# Designing a minibinder against a transposase zinc-finger protein

The target is the transposase IS204/IS1001/IS1096/IS1165 zinc-finger domain-containing protein from Ferrimicrobium acidiphilum.

Target sequence: MRATSLVKQMLGLRSVTVIEVLVRPHELLIKLRLTRSRLVCPKCSYATRACYDTRTLDSRWRHLDIGTHQTWLSCQLRRLRCPTHGVITEAVPFARPVGESRFTRDFEHLVAWGCAKMTVPNDSDHA

Starting binder, 63 residues: SRAARLKEAQTSKQVADTIYDHHFRNFMRAAKSMTAYRRMNLRKMRIYSNYSKEFQREIDALQ

A model of the two together, with the target as the first chain:
């Protein structure tokens, strides 16, 4: 089982393919691709196969740590023309709309959980 | 190429070892009363240790 498969399995992220993994002394850099062909508006349920364009630079998010490594996700996203919201970057399943947060939903949940002082015993990679 | 296969195997071993270490730390930090959680982490450690050994054999074969 290759590095991309191990990481995919460990992260438990849905609707993504792991393209590349780079291991650094304190960082794990993971390049992703969304597996779905439809672009989804992050502000509503509108979806289309019509791509307006592809953003040049990857979007990046801090994800849950793996051991002593900080985990960063990167993904090249596309834009769609939403009838209601105009030209907008597609939604991702693991994070809030681009520009709203540099953190995955799992990371944000971990921070909220730490404030509540409660541990989640069943390990779905809350690290 | 052979160099590309070697690099991929080395990265795969590093990932397996990183995930092993993650579960090891979870096991060491968990309260002893969390028996199911501790046992799950031990099971994961075994799985990723085995992957690391398989990748090491591949690295050895490509060098």
């Amino acid at each position: 089982m290759r590095a991309t498969s191990l990481v995919k399995q460990m992260l438990g992220l849905r609707s993504v393919t792991v393209i590349e993994v780079l291991v650094r002394p304190h960082e794990l850099l993971i390049k992703l691709r969304l597996t779905r062909s439809r672009l989804v508006c992050p502000k509503c349920s509108y979806a289309t196969r019509a791509c307006y364009d592809t953003r040049t630079l990857d979007s990046r998010w801090r994800h849950l740590d793996i051991g002593t490594h900080q985990t960063w996700l990167s993904c090249q996203l596309r834009r769609l023309r939403c009838p209601t919201h105009g030209v907008i970057t597609e939604a991702v399943p693991f994070a809030r709309p681009v520009g709203e947060s540099r953190f995955t939903r799992d990371f944000e949940h971990l921070v909220a959980w730490g404030c509540a002082k409660m541990t989640v015993p069943n390990d779905s990679d809350h690290a | 190429s052979r160099a590309a296969r070697l690099k991929e195997a080395q990265t795969s071993k590093q990932v397996a070892d990183t995930i092993y270490d993650h579960h090891f730390r979870n096991f060491m930090r968990a309260a002893k009363s969390m028996t199911a959680y501790r046992r799950m982490n031990l099971r994961k450690m075994r799985i990723y240790s085995n992957y690391s050994k398989e990748f090491q054999r591949e690295i050895d074969a490509l060098q």

All structures and binding outcomes here are computed, and none has been tested by experiment.

## Target R2 and the neighbouring nonpolar surface

The first mutant carries E8Q, in the binder's helix 1, and predicted affinity decreases. E8 packs against target R2 and forms a salt bridge with it, whereas Q8 only grazes target M1. Binder S12 also loses contact with R2. Glutamine keeps the size of glutamate without its charge, so the lost ion pair is the likely cost. The starting design remains the parent.

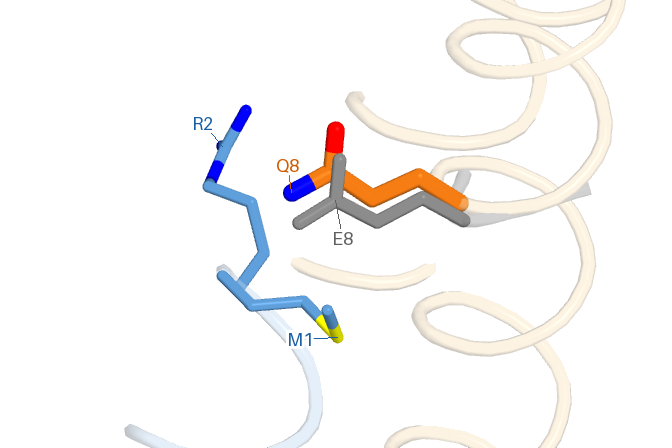
E8Q near target M1 and R2, with the old side chain in gray, the new one in orange and target residues in blue. Here and below, any dashes link polar atoms that lie close in one sampled model; only those that persist from model to model count as bonds in the text.

With Q14W+Y48F, predicted affinity decreases sharply. In the parent, Q14 in helix 1 rests on target V23, and Y48 in helix 2 on target L6. The mutant cannot be placed reliably on the target, so the added bulk at 14 cannot be separated from the missing hydroxyl at 48. Neither mutation is kept.

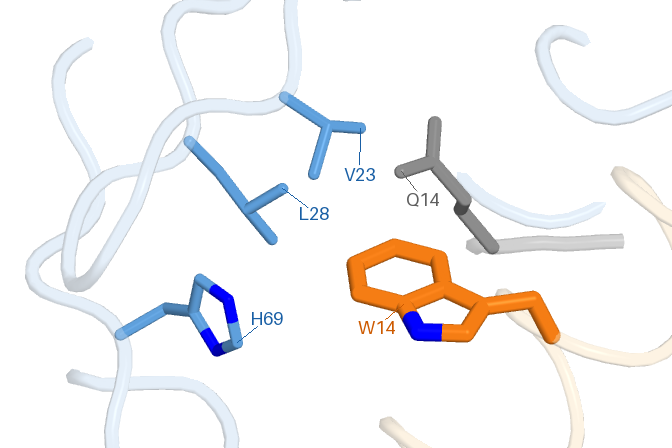
Q14W with target V23, L28 and H69.

Next comes I19F+D60R, and predicted affinity increases. I19, in helix 1, contacts target L6 and M10, and F19 reaches V7 and I66 as well. Binder Y48 shifts from L6 to M10, while S12 loses R2. Position 60, in helix 2, has no lasting target contact either way. The phenyl ring probably fills this nonpolar patch better, although the mutations are not tested separately. This mutant becomes the parent.

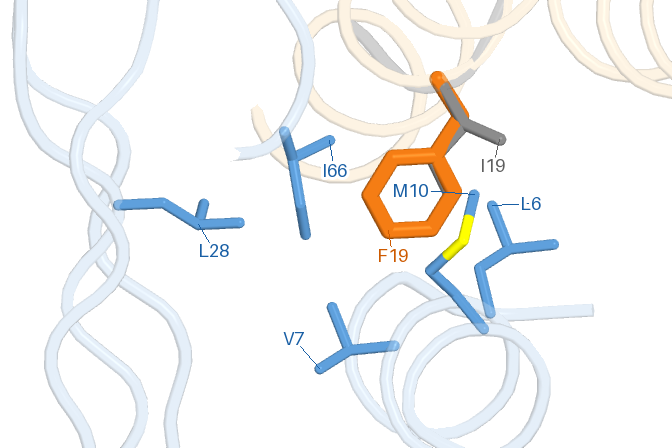
I19F among target L6, V7, M10, L28 and I66.

E8D leaves predicted affinity about the same. In the new parent E8 only brushes target R2, and the shorter D8 forms a salt bridge with it. Either acid appears acceptable here, and the restored bridge brings no clear gain. E8 stays.

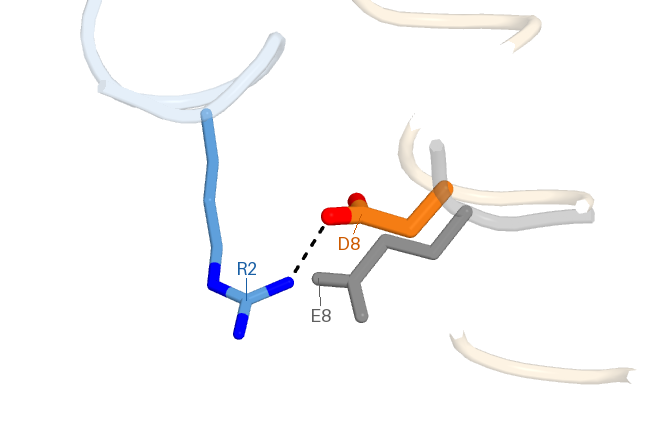
E8D beside target R2.

For E58K, in helix 2, predicted affinity decreases. E58 forms a salt bridge with target R2, while K58 makes only slight contact with M1. Binder Y48 regains target L6, and R25 loses G67. Replacing an ion pair with a like charge near the arginine plausibly explains the decline, and the parent keeps E58.

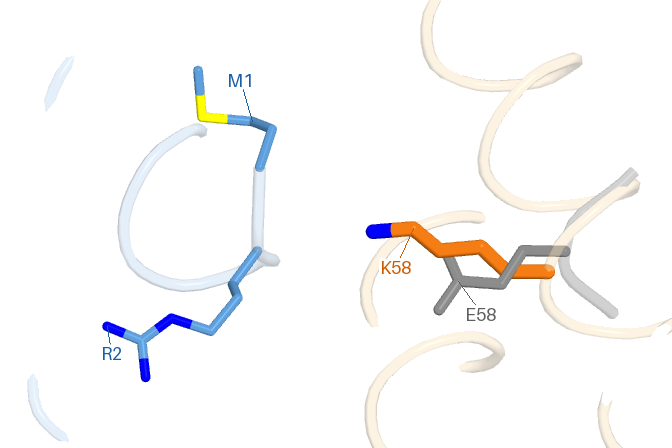
E58K near target M1 and R2.

## The helices facing target A3 and L6

S12R+F19I produces a large decrease in predicted affinity. The parent's S12, in helix 1, lies against target A3 and hydrogen-bonds to its backbone, while F19 covers the nonpolar patch. The mutant has no dependable binding pose. Since the starting design docks with I19, suspicion falls on fitting a long arginine into the serine's place, but that mutation is not isolated. Both are discarded.

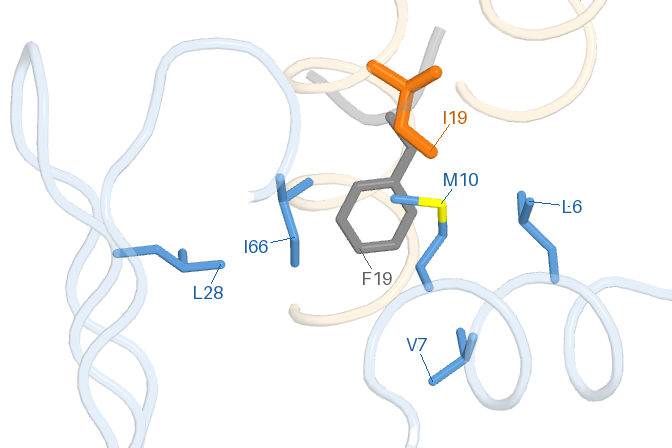
F19I with target L6, V7, M10, L28 and I66.

When A16P+F55M is introduced, predicted affinity decreases steeply. A16 in helix 1 lightly touches target L6, and F55 in helix 2 packs against it. No trustworthy complex emerges for the mutant. Proline lacks the backbone NH that a helix needs, and methionine replaces a rigid ring with a flexible chain, so either could be responsible. The parent stands.

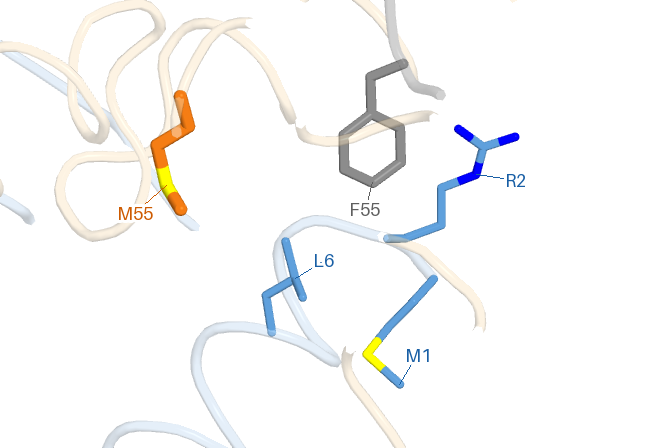
F55M near target M1, R2 and L6, with the mutant laid onto the parent's pose.

The pair E8R+F55V also decreases predicted affinity greatly, and leaves the binding pose uncertain. It puts a positive charge where E8 skirts target R2, and a short, branched side chain where F55 meets L6. Repulsion and lost packing are both plausible causes, and neither mutation is retained.

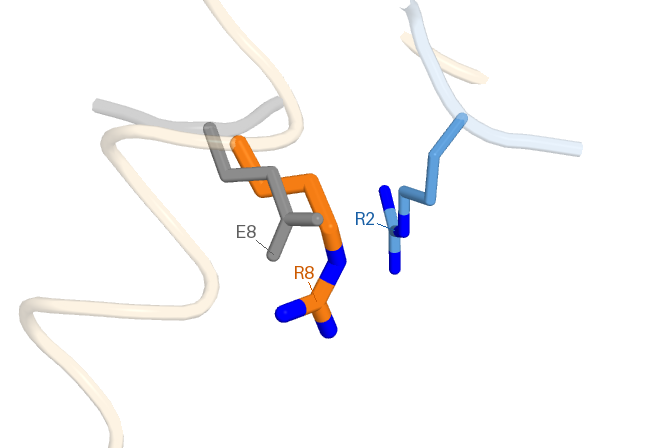
E8R beside target R2, with the mutant laid onto the parent's pose.

With A16D alone, predicted affinity decreases. Where alanine grazes target L6, aspartate hydrogen-bonds to the backbone of M1. Binder S12 trades target A3 for R2, and Y48 picks up L6, but V15 and F19 both lose V7. The new hydrogen bond seems to come at the expense of helix 1's nonpolar packing, so A16 stays.

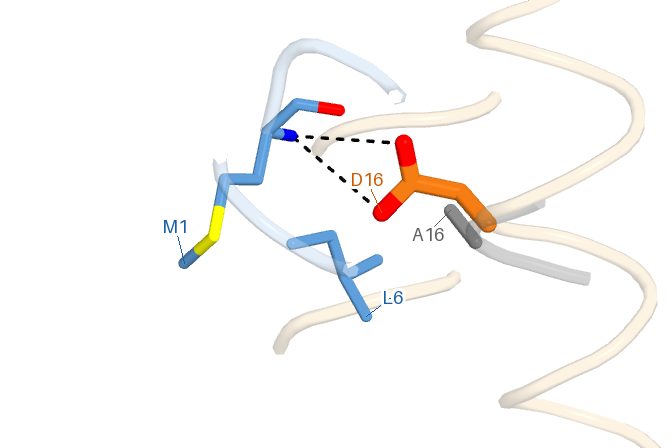
A16D with target M1 and L6.

E8Y+E58K brings a large decrease in predicted affinity. Both acids near target R2 are removed, including the one that forms the parent's salt bridge, and the mutant finds no convincing pose. E58K alone is less damaging, which suggests that the tyrosine adds to the loss, at least in this combination. The parent is unchanged.

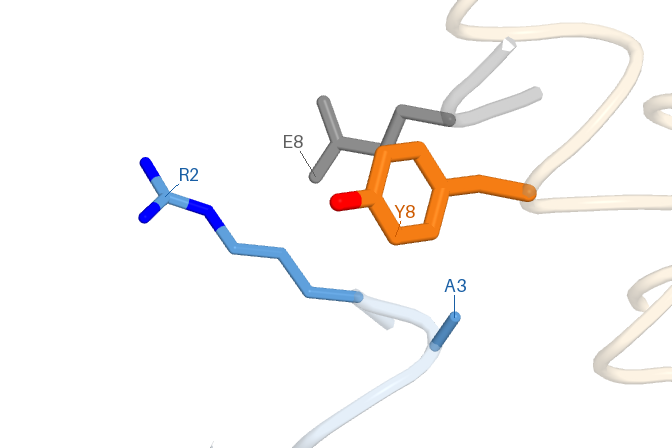
E8Y near target R2 and A3.

Under S12T+E58K, predicted affinity decreases. T12 preserves serine's packing and backbone hydrogen bond at target A3, and also reaches L6. K58 has no stable contact in place of the salt bridge to target R2. Binder Y48 loses M10, and F55 loses L6. The outcome resembles that of E58K alone, so threonine may be tolerated, but it does not offset the lysine. Neither is carried forward.

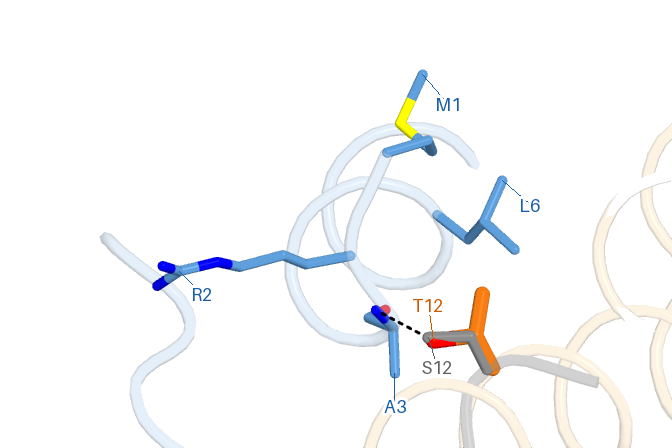
S12T with target M1, R2, A3 and L6.

Y51L, in helix 2, increases predicted affinity. Y51 packs against target L6, whereas L51 hardly meets it, and binder Y48 loses its packing with M10. These contacts do not explain the gain. Leucine favors helices and might improve the binder's own fold, but that is conjecture. This mutant is the new parent.

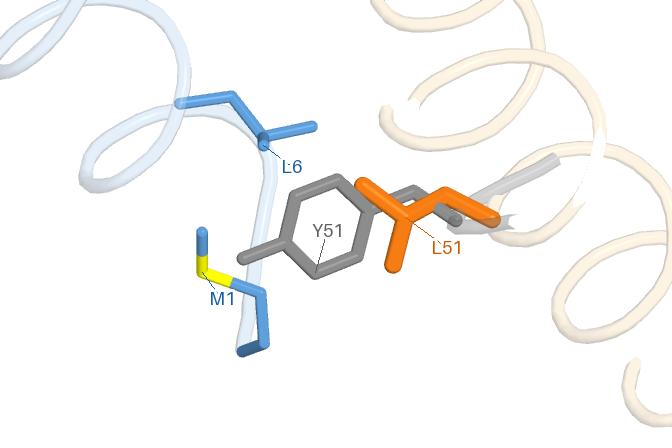
Y51L near target M1 and L6.

## Helix 1 along target M10 and the I66 to H69 loop

For T18I+H23F, both in helix 1, predicted affinity increases. T18 contacts target H69, and I18 extends this to V23 on a strand and I66 in the loop. F23 packs on target M10 as H23 does, while binder H22 loses M10. Exchanging threonine's hydroxyl for more hydrocarbon plausibly suits the valine and isoleucine opposite. Both mutations pass into the parent.

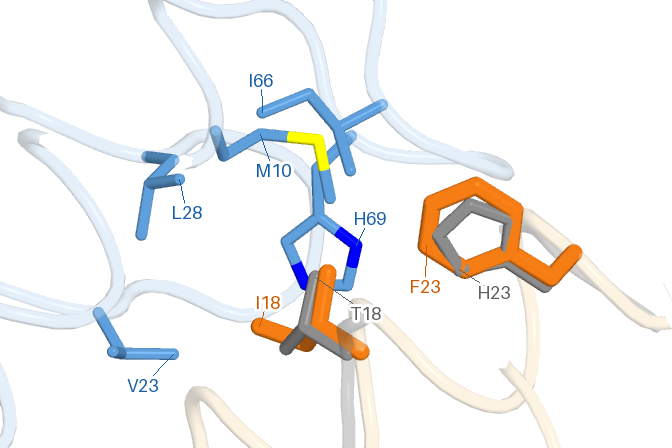
T18I+H23F with target M10, V23, L28, I66 and H69.

Predicted affinity holds roughly steady with F23H+A31S. The restored H23 has only a glancing contact with target M10, but binder H22 packs there again. Position 31, in a binder loop, makes no steady target contact as either residue. Unless A31S masks a loss, the ring at 23 is interchangeable and T18I supplies most of the preceding gain. The parent keeps F23 and A31.

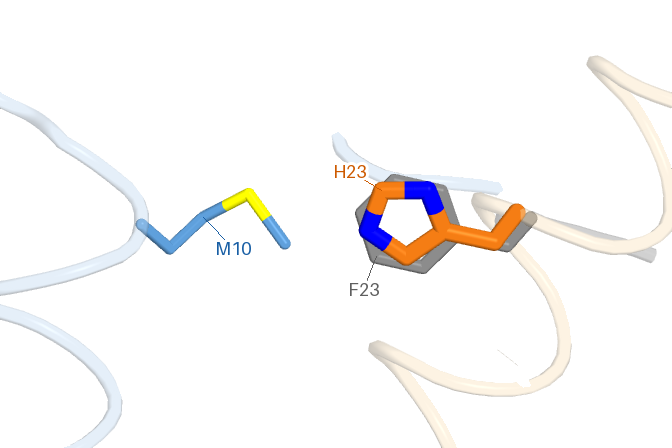
F23H beside target M10.

S12F+F19W decreases predicted affinity markedly. Phenylalanine cannot make the side-chain hydrogen bond that S12 offers the backbone of target A3, and tryptophan enlarges the ring lying against L6, V7, M10 and I66. Crowding at either site is possible, but the mutant has no reliable pose to show it. Both are dropped.

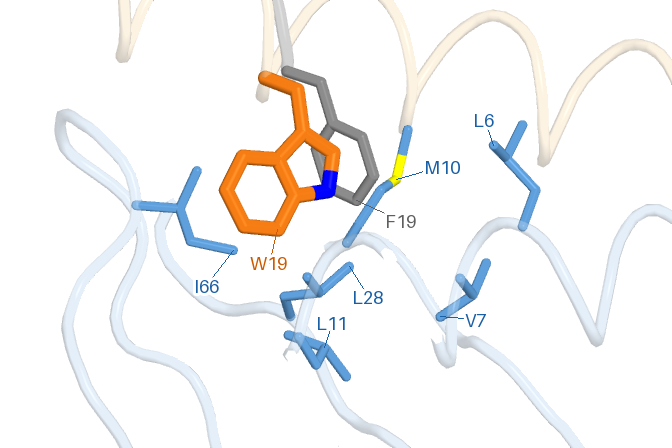
F19W among target L6, V7, M10, L11, L28 and I66.

With F19W+E54N, the decrease in predicted affinity is again large. W19 retains target M10 and I66 but loses L6 and V7, while binder Y48 gains M10. Position 54, in helix 2, has no persistent target contact before or after. The indole probably fits the patch poorly, though an indirect effect of E54N cannot be excluded. The parent is retained.

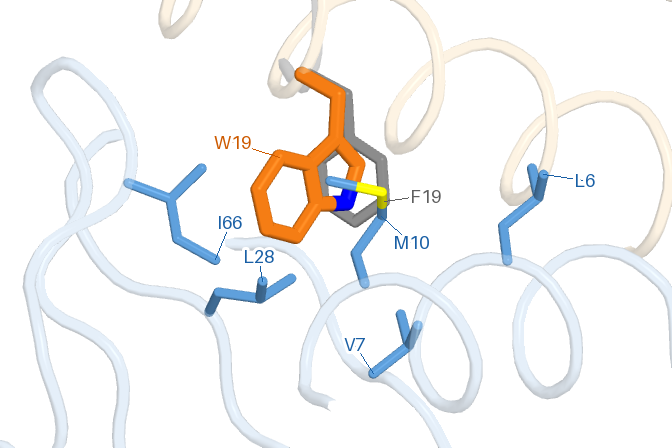
F19W with target L6, V7, M10, L28 and I66.

The mutant F19Y+F23L shows a steep decrease in predicted affinity. Y19 keeps only target M10, giving up L6, V7 and I66, and L23 loses the contact that F23 makes with M10. Binder V15 gains M10 and Y48 hydrogen-bonds to target Q9, but R25 loses T68. A hydroxyl in this nonpolar patch is a likely liability, though F23L may share the blame. Neither is adopted.

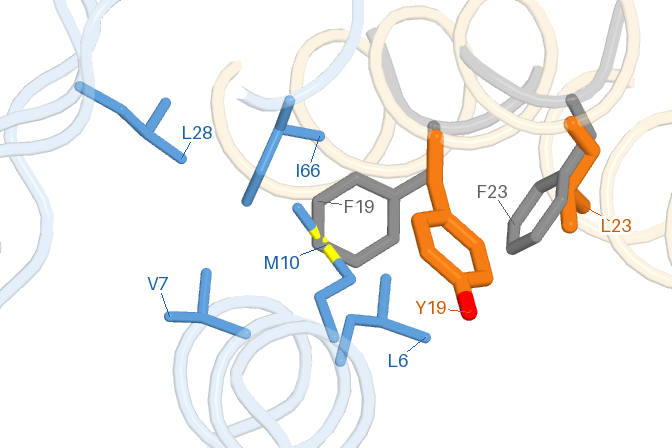
F19Y+F23L with target L6, V7, M10, L28 and I66.

On its own, H22G decreases predicted affinity sharply. H22 packs against target I66 and G67 and hydrogen-bonds to the G67 backbone. Glycine leaves only a faint contact with G67, and binder R25 loses T68. The histidine appears to anchor helix 1 to this loop, and glycine may also loosen the helix itself. H22 stays.

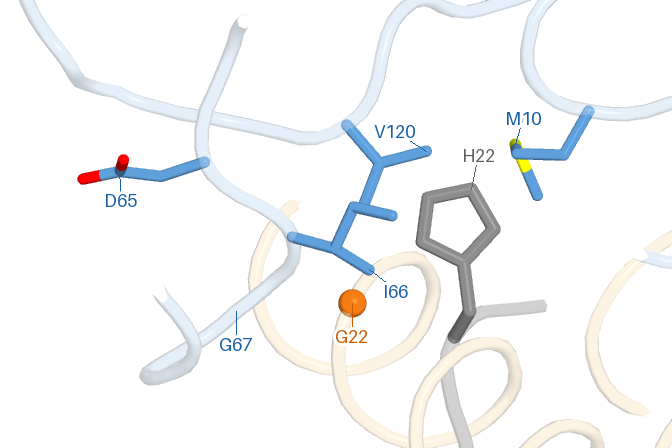
H22G with target M10, D65, I66, G67 and V120.

With D21E+Y48F, predicted affinity decreases. D21, in helix 1, skims target G67 and T68, while the longer E21 packs against T68 and hydrogen-bonds to it. Y48 lightly touches target L6 and M10, and F48 grazes only L6. The contacts give no clear reason for the decline. Both mutants containing Y48F fare worse than their parents, but it is never tested alone. The parent is kept.

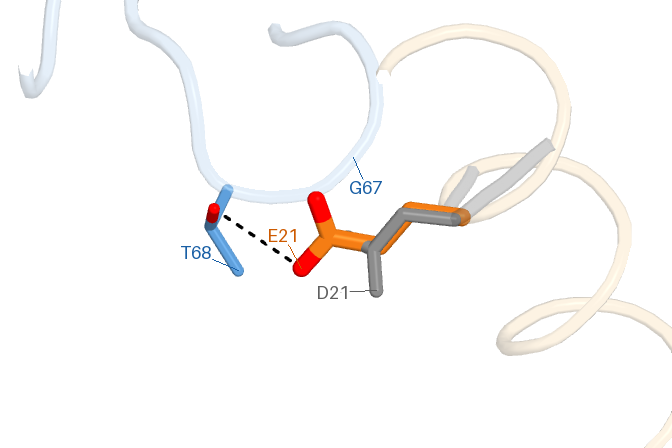
D21E beside target G67 and T68.

## What this target wants from a binder

The best design combines T18I+I19F+H23F+Y51L+D60R. Its predicted affinity is far higher than that of the starting design, and its interface is modelled with confidence.

Final binder: SRAARLKEAQTSKQVADIFYDHFFRNFMRAAKSMTAYRRMNLRKMRIYSNLSKEFQREIRALQ

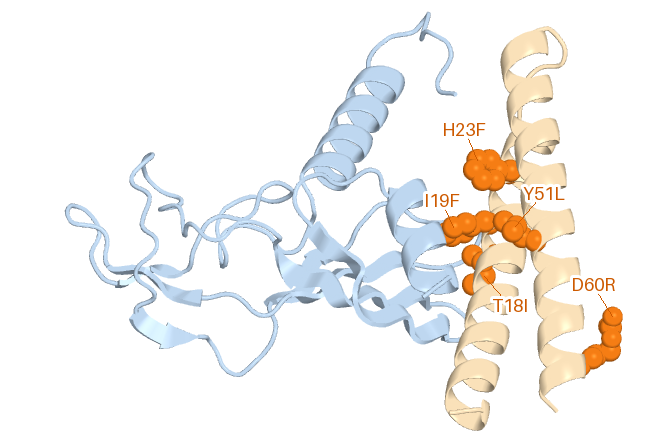
The final complex, with the target in pale blue, the binder in pale orange and side chains that differ from the start as orange spheres.

The predictions favor an interface carried mainly by helix 1, with nonpolar side chains at its centre. Binder F19 spans target L6, V7, M10 and I66, and I18 reaches V23, I66 and H69. Binder V15 covers L6 and V7, Q14 rests on V23, and F55 supports L6 from helix 2. Position 23 appears to accept phenylalanine or histidine beside target M10. Leucine is preferred to tyrosine at binder position 51, for reasons the contacts leave open.

On either side of this centre, the models favor hydrogen bonds to the target's backbone: from a small hydroxyl residue at binder 12 to A3, and from H22 to G67. Binder R25 adds packing against G67 and T68. Acids at binder 8 and 58 are favored near target R2 in the earlier parents, although neither holds a steady contact in the final model.

The predictions argue against glycine at binder 22, aspartate at 16, glutamine at 8 and lysine at 58. With less certainty, because they come from paired mutations, they also disfavor tryptophan or tyrosine at 19, bulky residues at 12, proline at 16 and loss of the ring at 55. An added hydrogen bond or salt bridge does not by itself ensure higher predicted affinity, so the models favor preserving the nonpolar fit and the backbone anchors first.